# Antibody variants against a ribonuclease P protein

The target is the ribonuclease P protein component from the Microgenomates group: MMLRKENRLTKRVDFQKVLKQGKMVQGRLFSLSFLKSPEDFQPKFGIIVSNKISKRAVARNRIRRLLREAIRKSLVRAPRGSIFVLLTKKSALEAKSNQVEDDLKYMFSKCGI

The starting antibody Fv, numbered sequentially along each chain, is: VH: QVQLQQSGTELMRPGASVKISCKAFGYTFTDYLMNWMKQRPGQGLDWIGYIFPIVDLVTNNRKFKGKATLTVDRSSSTAYMELSSLTSEDSAVYYCARSDYEDYALDYWGQGTLVTVSA VL: DIVLTQSPTYLAVSLGQRATISCRASESIDENDGGFLHWYQQKPGQPPKLLIYRASNLESGIPARFSGSGSRTDFTLTINPVETDDVATYYCQQASIHSQTFGSGTKLEIK

The two are predicted to dock like this:
């Protein structure tokens, strides 16, 4: 299931801004870049799954689905005006849903969330 | 099978501009960062910057801002670096090298391009 | 910006002996913050070649006599035993999404 529109980071310039200026934290399955804006909006998430993870679109879409589900469960924790970009590591290829959830919770805690 | 092939030697005059190419083979070009390094004769390595094609992110070493412009052509899997307002300080071997966003290690390097700037 | 200071600048080692190269960072390099330390070998007329990534991981195809250790600000490359093929200049590198810095270099020779 896709994230609601207000929770999706879609513009390339916004990905660039978060990756350039955000606080980077490392999980086992992902890297997370976090930027807090003074503006008031719903928390937004961008997800990068490159072809280096898998050439198969089915495998990449599975990872996106698992991460979106984890994000939805943790959405209440994300502050308004926050922007997140998640970079997928090769280790995520065989991940189970609970491992993705735990990795996101860990990275949120490292961001002080 | 991964290979980075750089354009040939450039003999340039002060004040000119030069554009160096780096063509990638054996991997999906847009999946990796493409970095550029400068090495003057008998000297160490300076990181110039990278481009990350997935999101068109360009990150430059502050030392080279305004000197080096990094671009890519996805259709030909080729990275470019343009050096402007050349001086003798720009005489060096320039390398392209790819890296991975997981650890940024430079695992494959081009053969280098010699740029010589003389009056 | 992080400064990487290598020591010694020049290292002469007898064939079959141990070579030890130090890399000291002006700021802590922490993988939890997305900073990584790598080692490269460069022979005359060639581009650098990756030896060790993330301080201690041997790159595929590199002989096991190369090893890396260390953390935070103090890192070490060890070559044991040194062979004639190891005559080269060695560089450490700090790398992150934001910036990258190379060490000053260590030239290894056989005495």

All structures and binding outcomes here are computed predictions, not measurements.

1. Does heavy p.Tyr101Lys/light p.Ile97Phe represent a predicted improvement in binding? No, a large regression, and the starting design stays. Heavy Tyr101 originally lies against target Lys52, Leu87 and Thr88 and hydrogen-bonds to the Thr88 backbone, while light Ile97 rests on target Leu19 and Met24. The variant cannot be placed reliably. Charge repulsion or crowding could be responsible, but neither substitution is isolated.

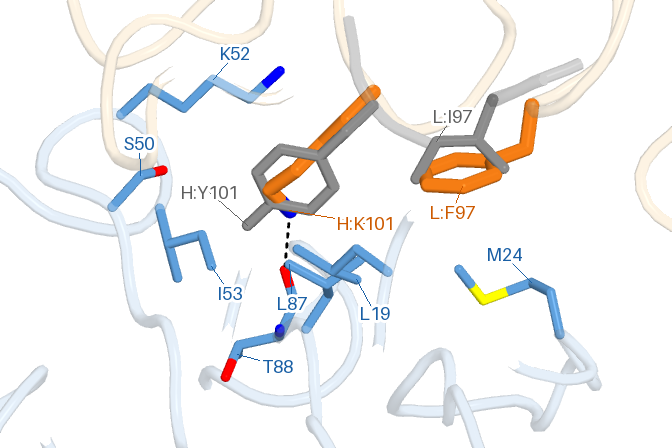
Heavy p.Tyr101Lys/light p.Ile97Phe near target Leu19, Met24, Lys52 and Thr88, with old side chains gray, new ones orange and target residues blue. Throughout, dashed lines are the polar contacts of just the one model drawn; some don't hold up in repeat predictions, and the text doesn't count them.

2. Does heavy p.Asp31Leu/light p.Gly34Asp reduce the predicted hold on the target? Yes, greatly. Heavy Asp31 sits against target Ser50, Asn51 and Lys52, hydrogen-bonding to the backbones of the last two, whereas leucine only grazes Ser50. Light Asp34 gains contact with target Met24 and a hydrogen bond to Gln26, but the binder shifts and heavy CDR-H2 loses contacts with target Phe15, Gln16 and Lys20. Either substitution could contribute.

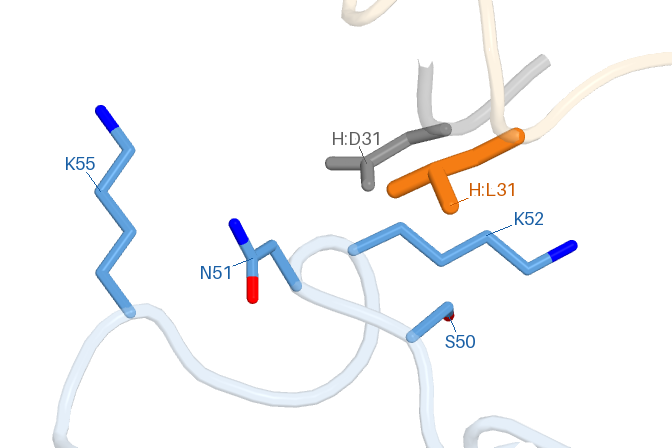
Heavy p.Asp31Leu beside target Ser50, Asn51 and Lys52.

3. With heavy p.Asp31Tyr, would you expect a stronger or weaker binder? Much weaker, in the prediction, and no dependable binding arrangement emerges. Like leucine, tyrosine removes a compact carboxylate suited to accepting hydrogen bonds from the target backbone at Asn51 and Lys52. That loss may underlie both results.

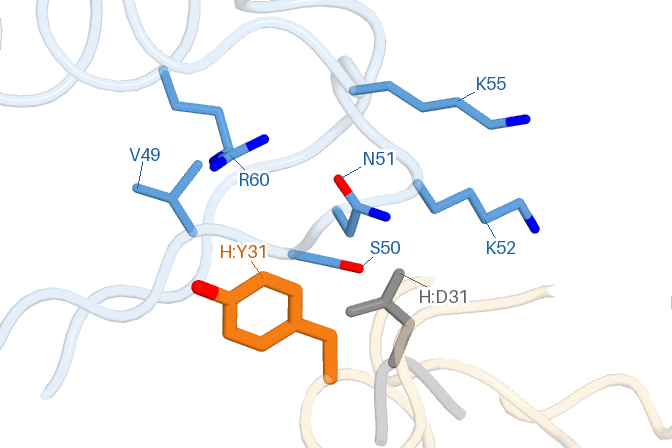
Heavy p.Asp31Tyr near target Ser50, Asn51, Lys52 and Lys55.

4. Does heavy p.Val55Glu improve predicted binding? No, it is a large regression. Valine, in CDR-H2, rests against target Phe15, and its backbone hydrogen-bonds to target Gln16. With glutamate the position of the binder is uncertain. Although the target is rich in basic residues, this spot probably penalizes a charge placed against an aromatic ring.

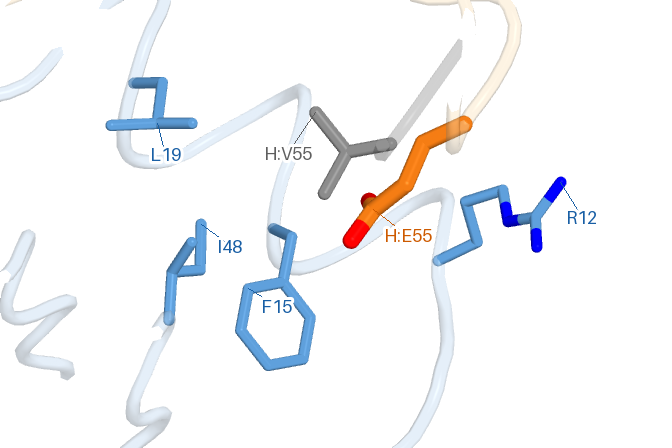
Heavy p.Val55Glu, laid onto the earlier design's pose, near target Arg12, Phe15, Leu19 and Ile48.

5. Does light p.Asp33Leu loosen the modelled hold? No, the hold becomes firmer, and this is now the best design so far. The CDR-L1 aspartate only brushes target Met24, while leucine brushes both Met24 and Val25. Such light contact explains little, though a nonpolar side chain plausibly suits these neighbors better than a charged one.

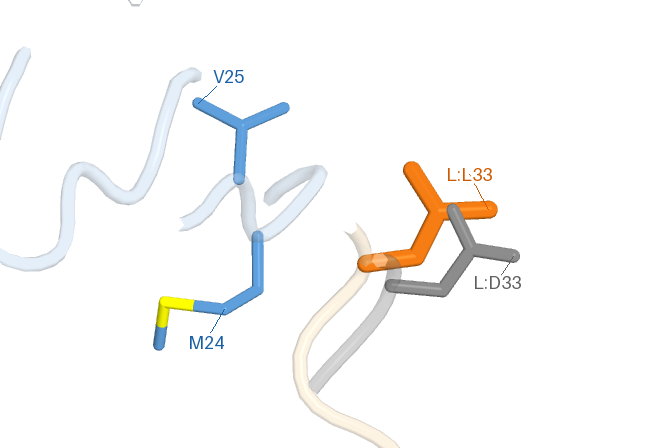
Light p.Asp33Leu beside target Met24 and Val25.

6. Would you call heavy p.Phe52Trp/light p.Asn32Thr a stronger or weaker predicted binder? Neither; it is comparable to the best design so far, and the pair is set aside. Heavy Phe52 touches target Leu87, and the larger tryptophan also reaches Leu19. Light Thr32 keeps the asparagine's backbone-to-backbone hydrogen bond with target Gln26. The added contact brings no evident net benefit.

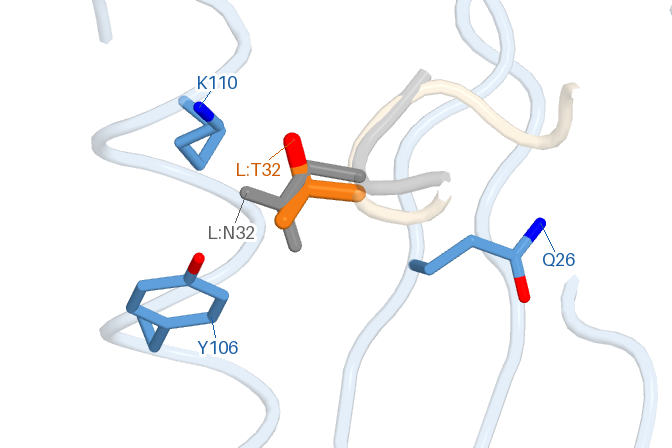
Light p.Asn32Thr near target Gln26, Tyr106 and Lys110.

7. Is light p.Asn32Thr alone a predicted improvement? Yes, and it joins light Leu33 in the best design so far. Threonine preserves the backbone bond with target Gln26 and adds a hydrogen bond to target Lys110, while light Phe36 settles against Gln26. These additions probably account for the gain, and they suggest that heavy Trp52 offset it in round 6.

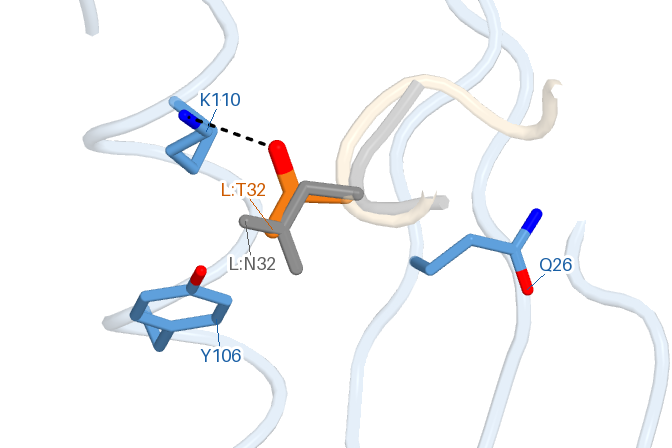
Light p.Asn32Thr with target Gln26, Tyr106 and Lys110.

8. Does heavy p.Asp56Gly reduce the predicted hold? No, the hold is about the same, and aspartate is retained. Glycine gives up packing and a salt bridge with target Arg12 but keeps the backbone hydrogen bond to target Gln16. Heavy Val55 gains contact with target Leu19, while heavy Val58 loses its backbone bond to target Lys20. The salt bridge appears dispensable, at least with glycine here.

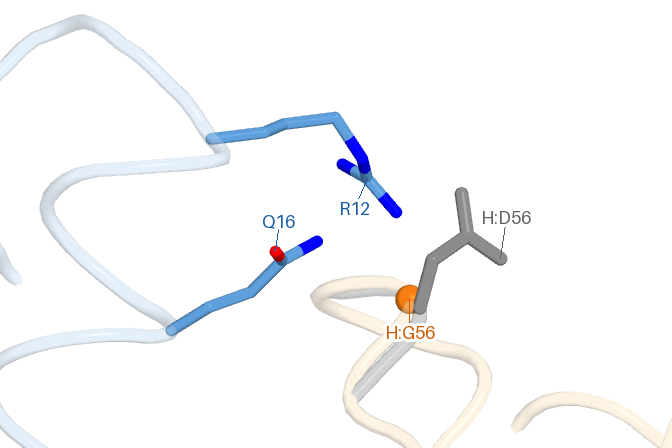
Heavy p.Asp56Gly beside target Arg12 and Gln16.

9. If light p.Ile97Trp is made, is the modelled binder stronger or weaker? Weaker. Tryptophan keeps the isoleucine's contacts with target Leu19 and Met24, reaches Leu87 and hydrogen-bonds to the Leu19 backbone. However, heavy Val55, Asp56 and Asp100 lose their packing against target Phe15, Arg12 and Lys52, respectively. The bulky CDR-L3 ring seems to gain local contact at the expense of the heavy chain's fit.

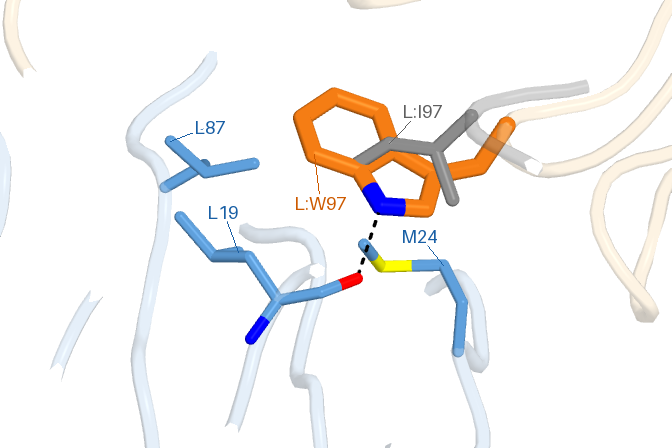
Light p.Ile97Trp among target Leu19, Met24 and Leu87.

10. Does heavy p.Thr28Ser/p.Thr30Asn represent better predicted binding? Yes, an improvement, and both substitutions enter the best design so far. Neither CDR-H1 position touches the target consistently, before or after. Nearby, heavy Asp31 gains packing against target Ser50 and loses its hydrogen bond to the target Lys52 backbone. The loop may sit differently, but the contacts do not clearly explain the gain, and neither substitution can be credited separately.

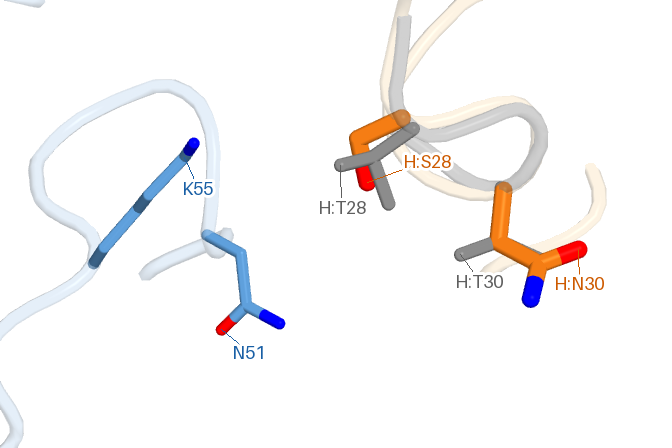
Heavy p.Thr28Ser/p.Thr30Asn with target Asn51 and Lys55.

11. Does heavy p.Asp56Thr/light p.Ile97Asn weaken the predicted hold? Yes, by a wide margin. Heavy Thr56 replaces the salt bridge to target Arg12 with a hydrogen bond and keeps the backbone bond to Gln16. Light Asn97 still touches target Met24 but trades packing against Leu19 for a bond to its backbone. Since round 8 tolerates losing the salt bridge, suspicion falls on the lost hydrophobic contact, though threonine may have its own cost.

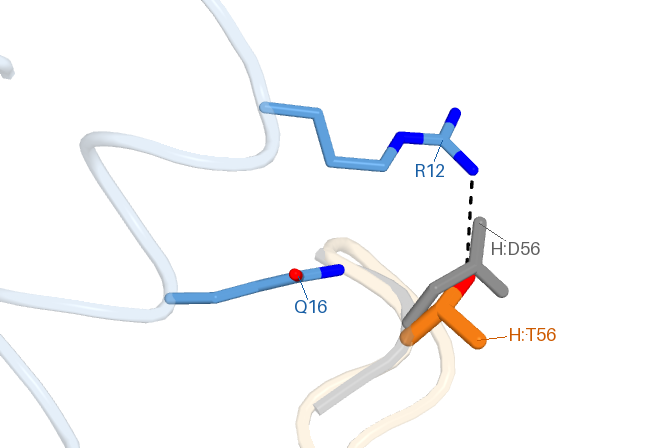
Heavy p.Asp56Thr beside target Arg12 and Gln16.

12. Would heavy p.Val55Gln/p.Asp56Leu give a stronger or weaker binder? The prediction is far weaker, with no trustworthy placement on the target. The substitutions remove both the valine that meets target Phe15 and the aspartate that pairs with target Arg12. As in round 4, a longer, polar side chain at heavy position 55 may fit poorly, but the leucine's share is unknown.

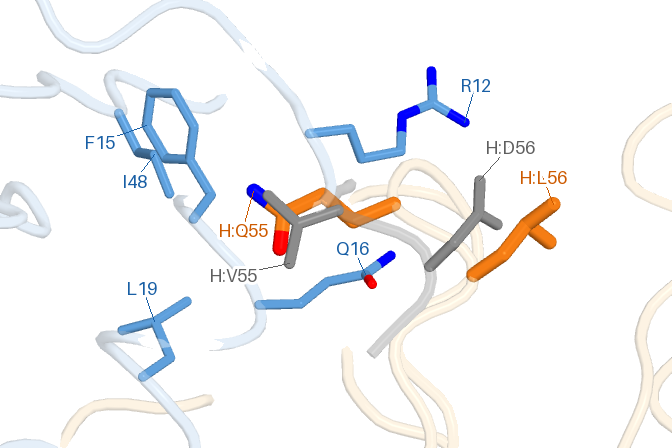
Heavy p.Val55Gln/p.Asp56Leu, laid onto the earlier design's pose, near target Arg12, Phe15, Gln16 and Leu19.

13. Is heavy p.Tyr101Phe an improvement in computed binding? No, a large regression. Phenylalanine keeps contact with target Leu87 but loses the packing against Lys52 and Thr88 and the hydrogen bond to the Thr88 backbone. Heavy Ile54 also loses contact with target Ile48. Only a hydroxyl is removed, so that group probably anchors this CDR-H3 ring, a reading consistent with round 1.

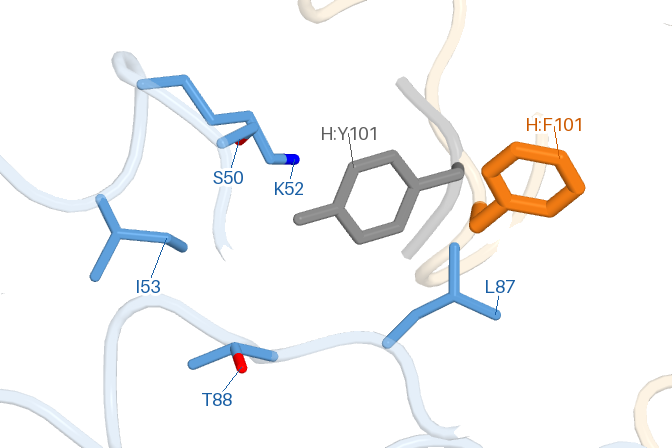
Heavy p.Tyr101Phe among target Lys52, Leu87 and Thr88.

14. Does light p.Phe36Leu lessen the predicted hold? Yes, the hold is reduced. Phenylalanine lies against target Gln26, whereas leucine makes no lasting contact, and the salt bridge between heavy Asp100 and target Lys52 also disappears. The ring's reach and flat face seem to matter more than hydrophobicity alone.

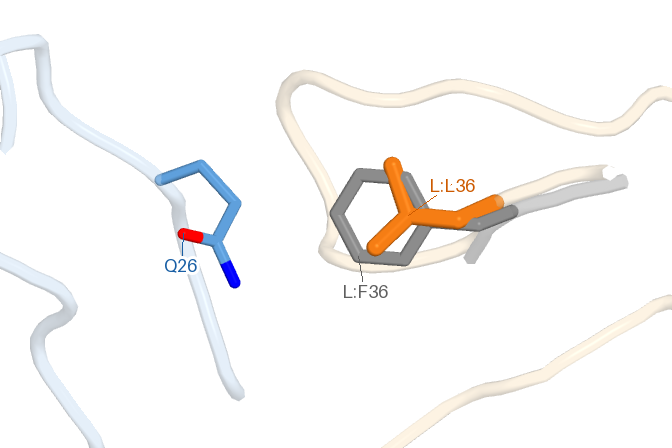
Light p.Phe36Leu beside target Gln26.

15. With light p.Gly34Arg, is the expected binding stronger or weaker? Neither; it is comparable to before, and glycine stays. Glycine skims target Met24 and Gln26, and arginine finds no consistent partner. Light Thr32 exchanges its hydrogen bond to target Lys110 for one to Tyr106 and nestles against both. The arginine is probably tolerated because it stays clear of the target.

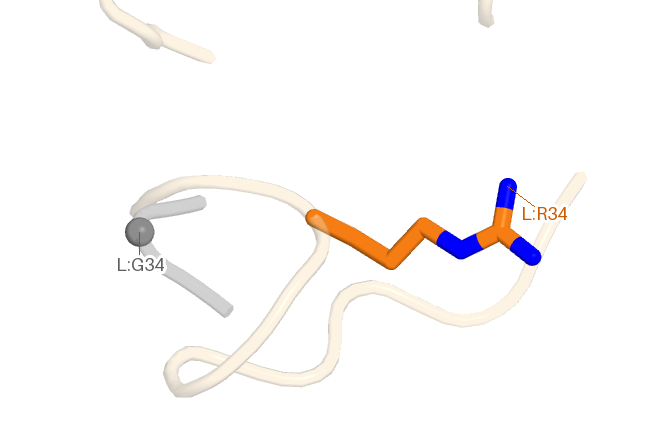
Light p.Gly34Arg, with the old binder laid onto the new pose and no target residue close enough to be drawn.

16. Does light p.Leu33Met improve modelled binding? No; it is neither better nor worse, and leucine is kept. In the best design so far, leucine lightly touches target Lys23, Met24, Val25 and Lys110. Methionine sits more closely against Lys23 and Val25 without evident benefit, suggesting that either nonpolar side chain serves.

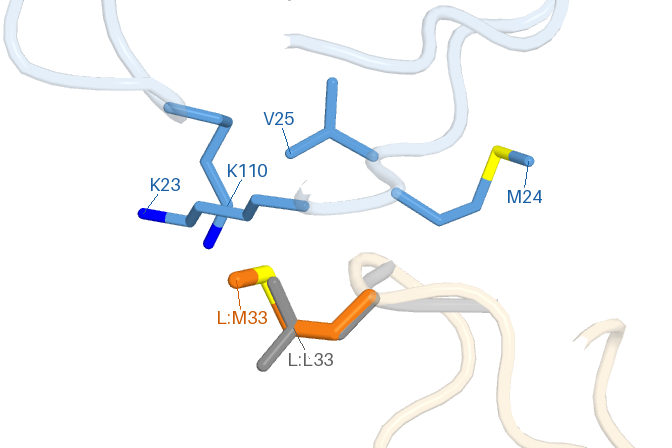
Light p.Leu33Met near target Lys23, Met24, Val25 and Lys110.

The best design overall comes from round 10 and carries heavy p.Thr28Ser/p.Thr30Asn and light p.Asn32Thr/p.Asp33Leu. It is predicted to bind far better than the start, with a confidently modelled interface.

Its sequence is: VH: QVQLQQSGTELMRPGASVKISCKAFGYSFNDYLMNWMKQRPGQGLDWIGYIFPIVDLVTNNRKFKGKATLTVDRSSSTAYMELSSLTSEDSAVYYCARSDYEDYALDYWGQGTLVTVSA VL: DIVLTQSPTYLAVSLGQRATISCRASESIDETLGGFLHWYQQKPGQPPKLLIYRASNLESGIPARFSGSGSRTDFTLTINPVETDDVATYYCQQASIHSQTFGSGTKLEIK

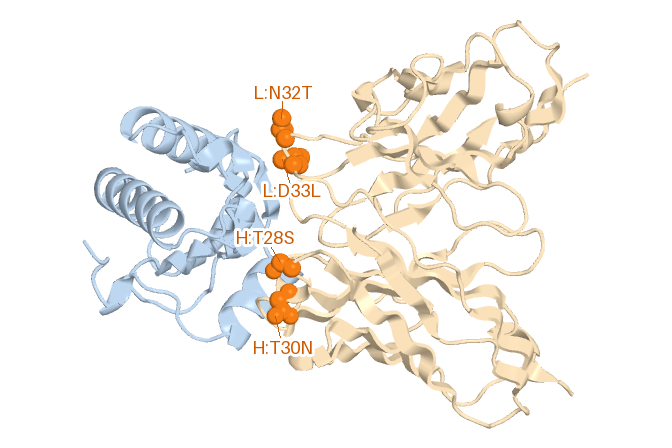
The final complex, with the target pale blue, the binder pale orange and side chains that differ from the start shown as orange spheres.

The predictions favor keeping the heavy chain's polar contacts around target Ser50 to Lys52 and Thr88 to Lys90. Heavy position 31 does best with aspartate, which bonds to the target Asn51 backbone, and heavy position 101 with tyrosine, hydroxyl included. Heavy Asp100 and Glu102 form salt bridges with target Lys52, though neither is substituted here.

Against target Phe15, Leu19 and Met24, the predictions favor modest, branched hydrophobic side chains, namely heavy Val55 and light Ile97. Along the target's edge from Lys23 to Gln26, they favor threonine at light position 32, within reach of target Lys110, leucine or methionine at light 33, and an aromatic ring at light 36. Heavy Ser28 and Asn30 help as a pair, for unclear reasons.

The modelled results argue against charge facing target Phe15, bulky replacements at heavy 31 or light 97, and removing the hydroxyl at heavy 101. Extra local contacts are not enough, since the favored designs add theirs at the edge while largely preserving the heavy chain's fit.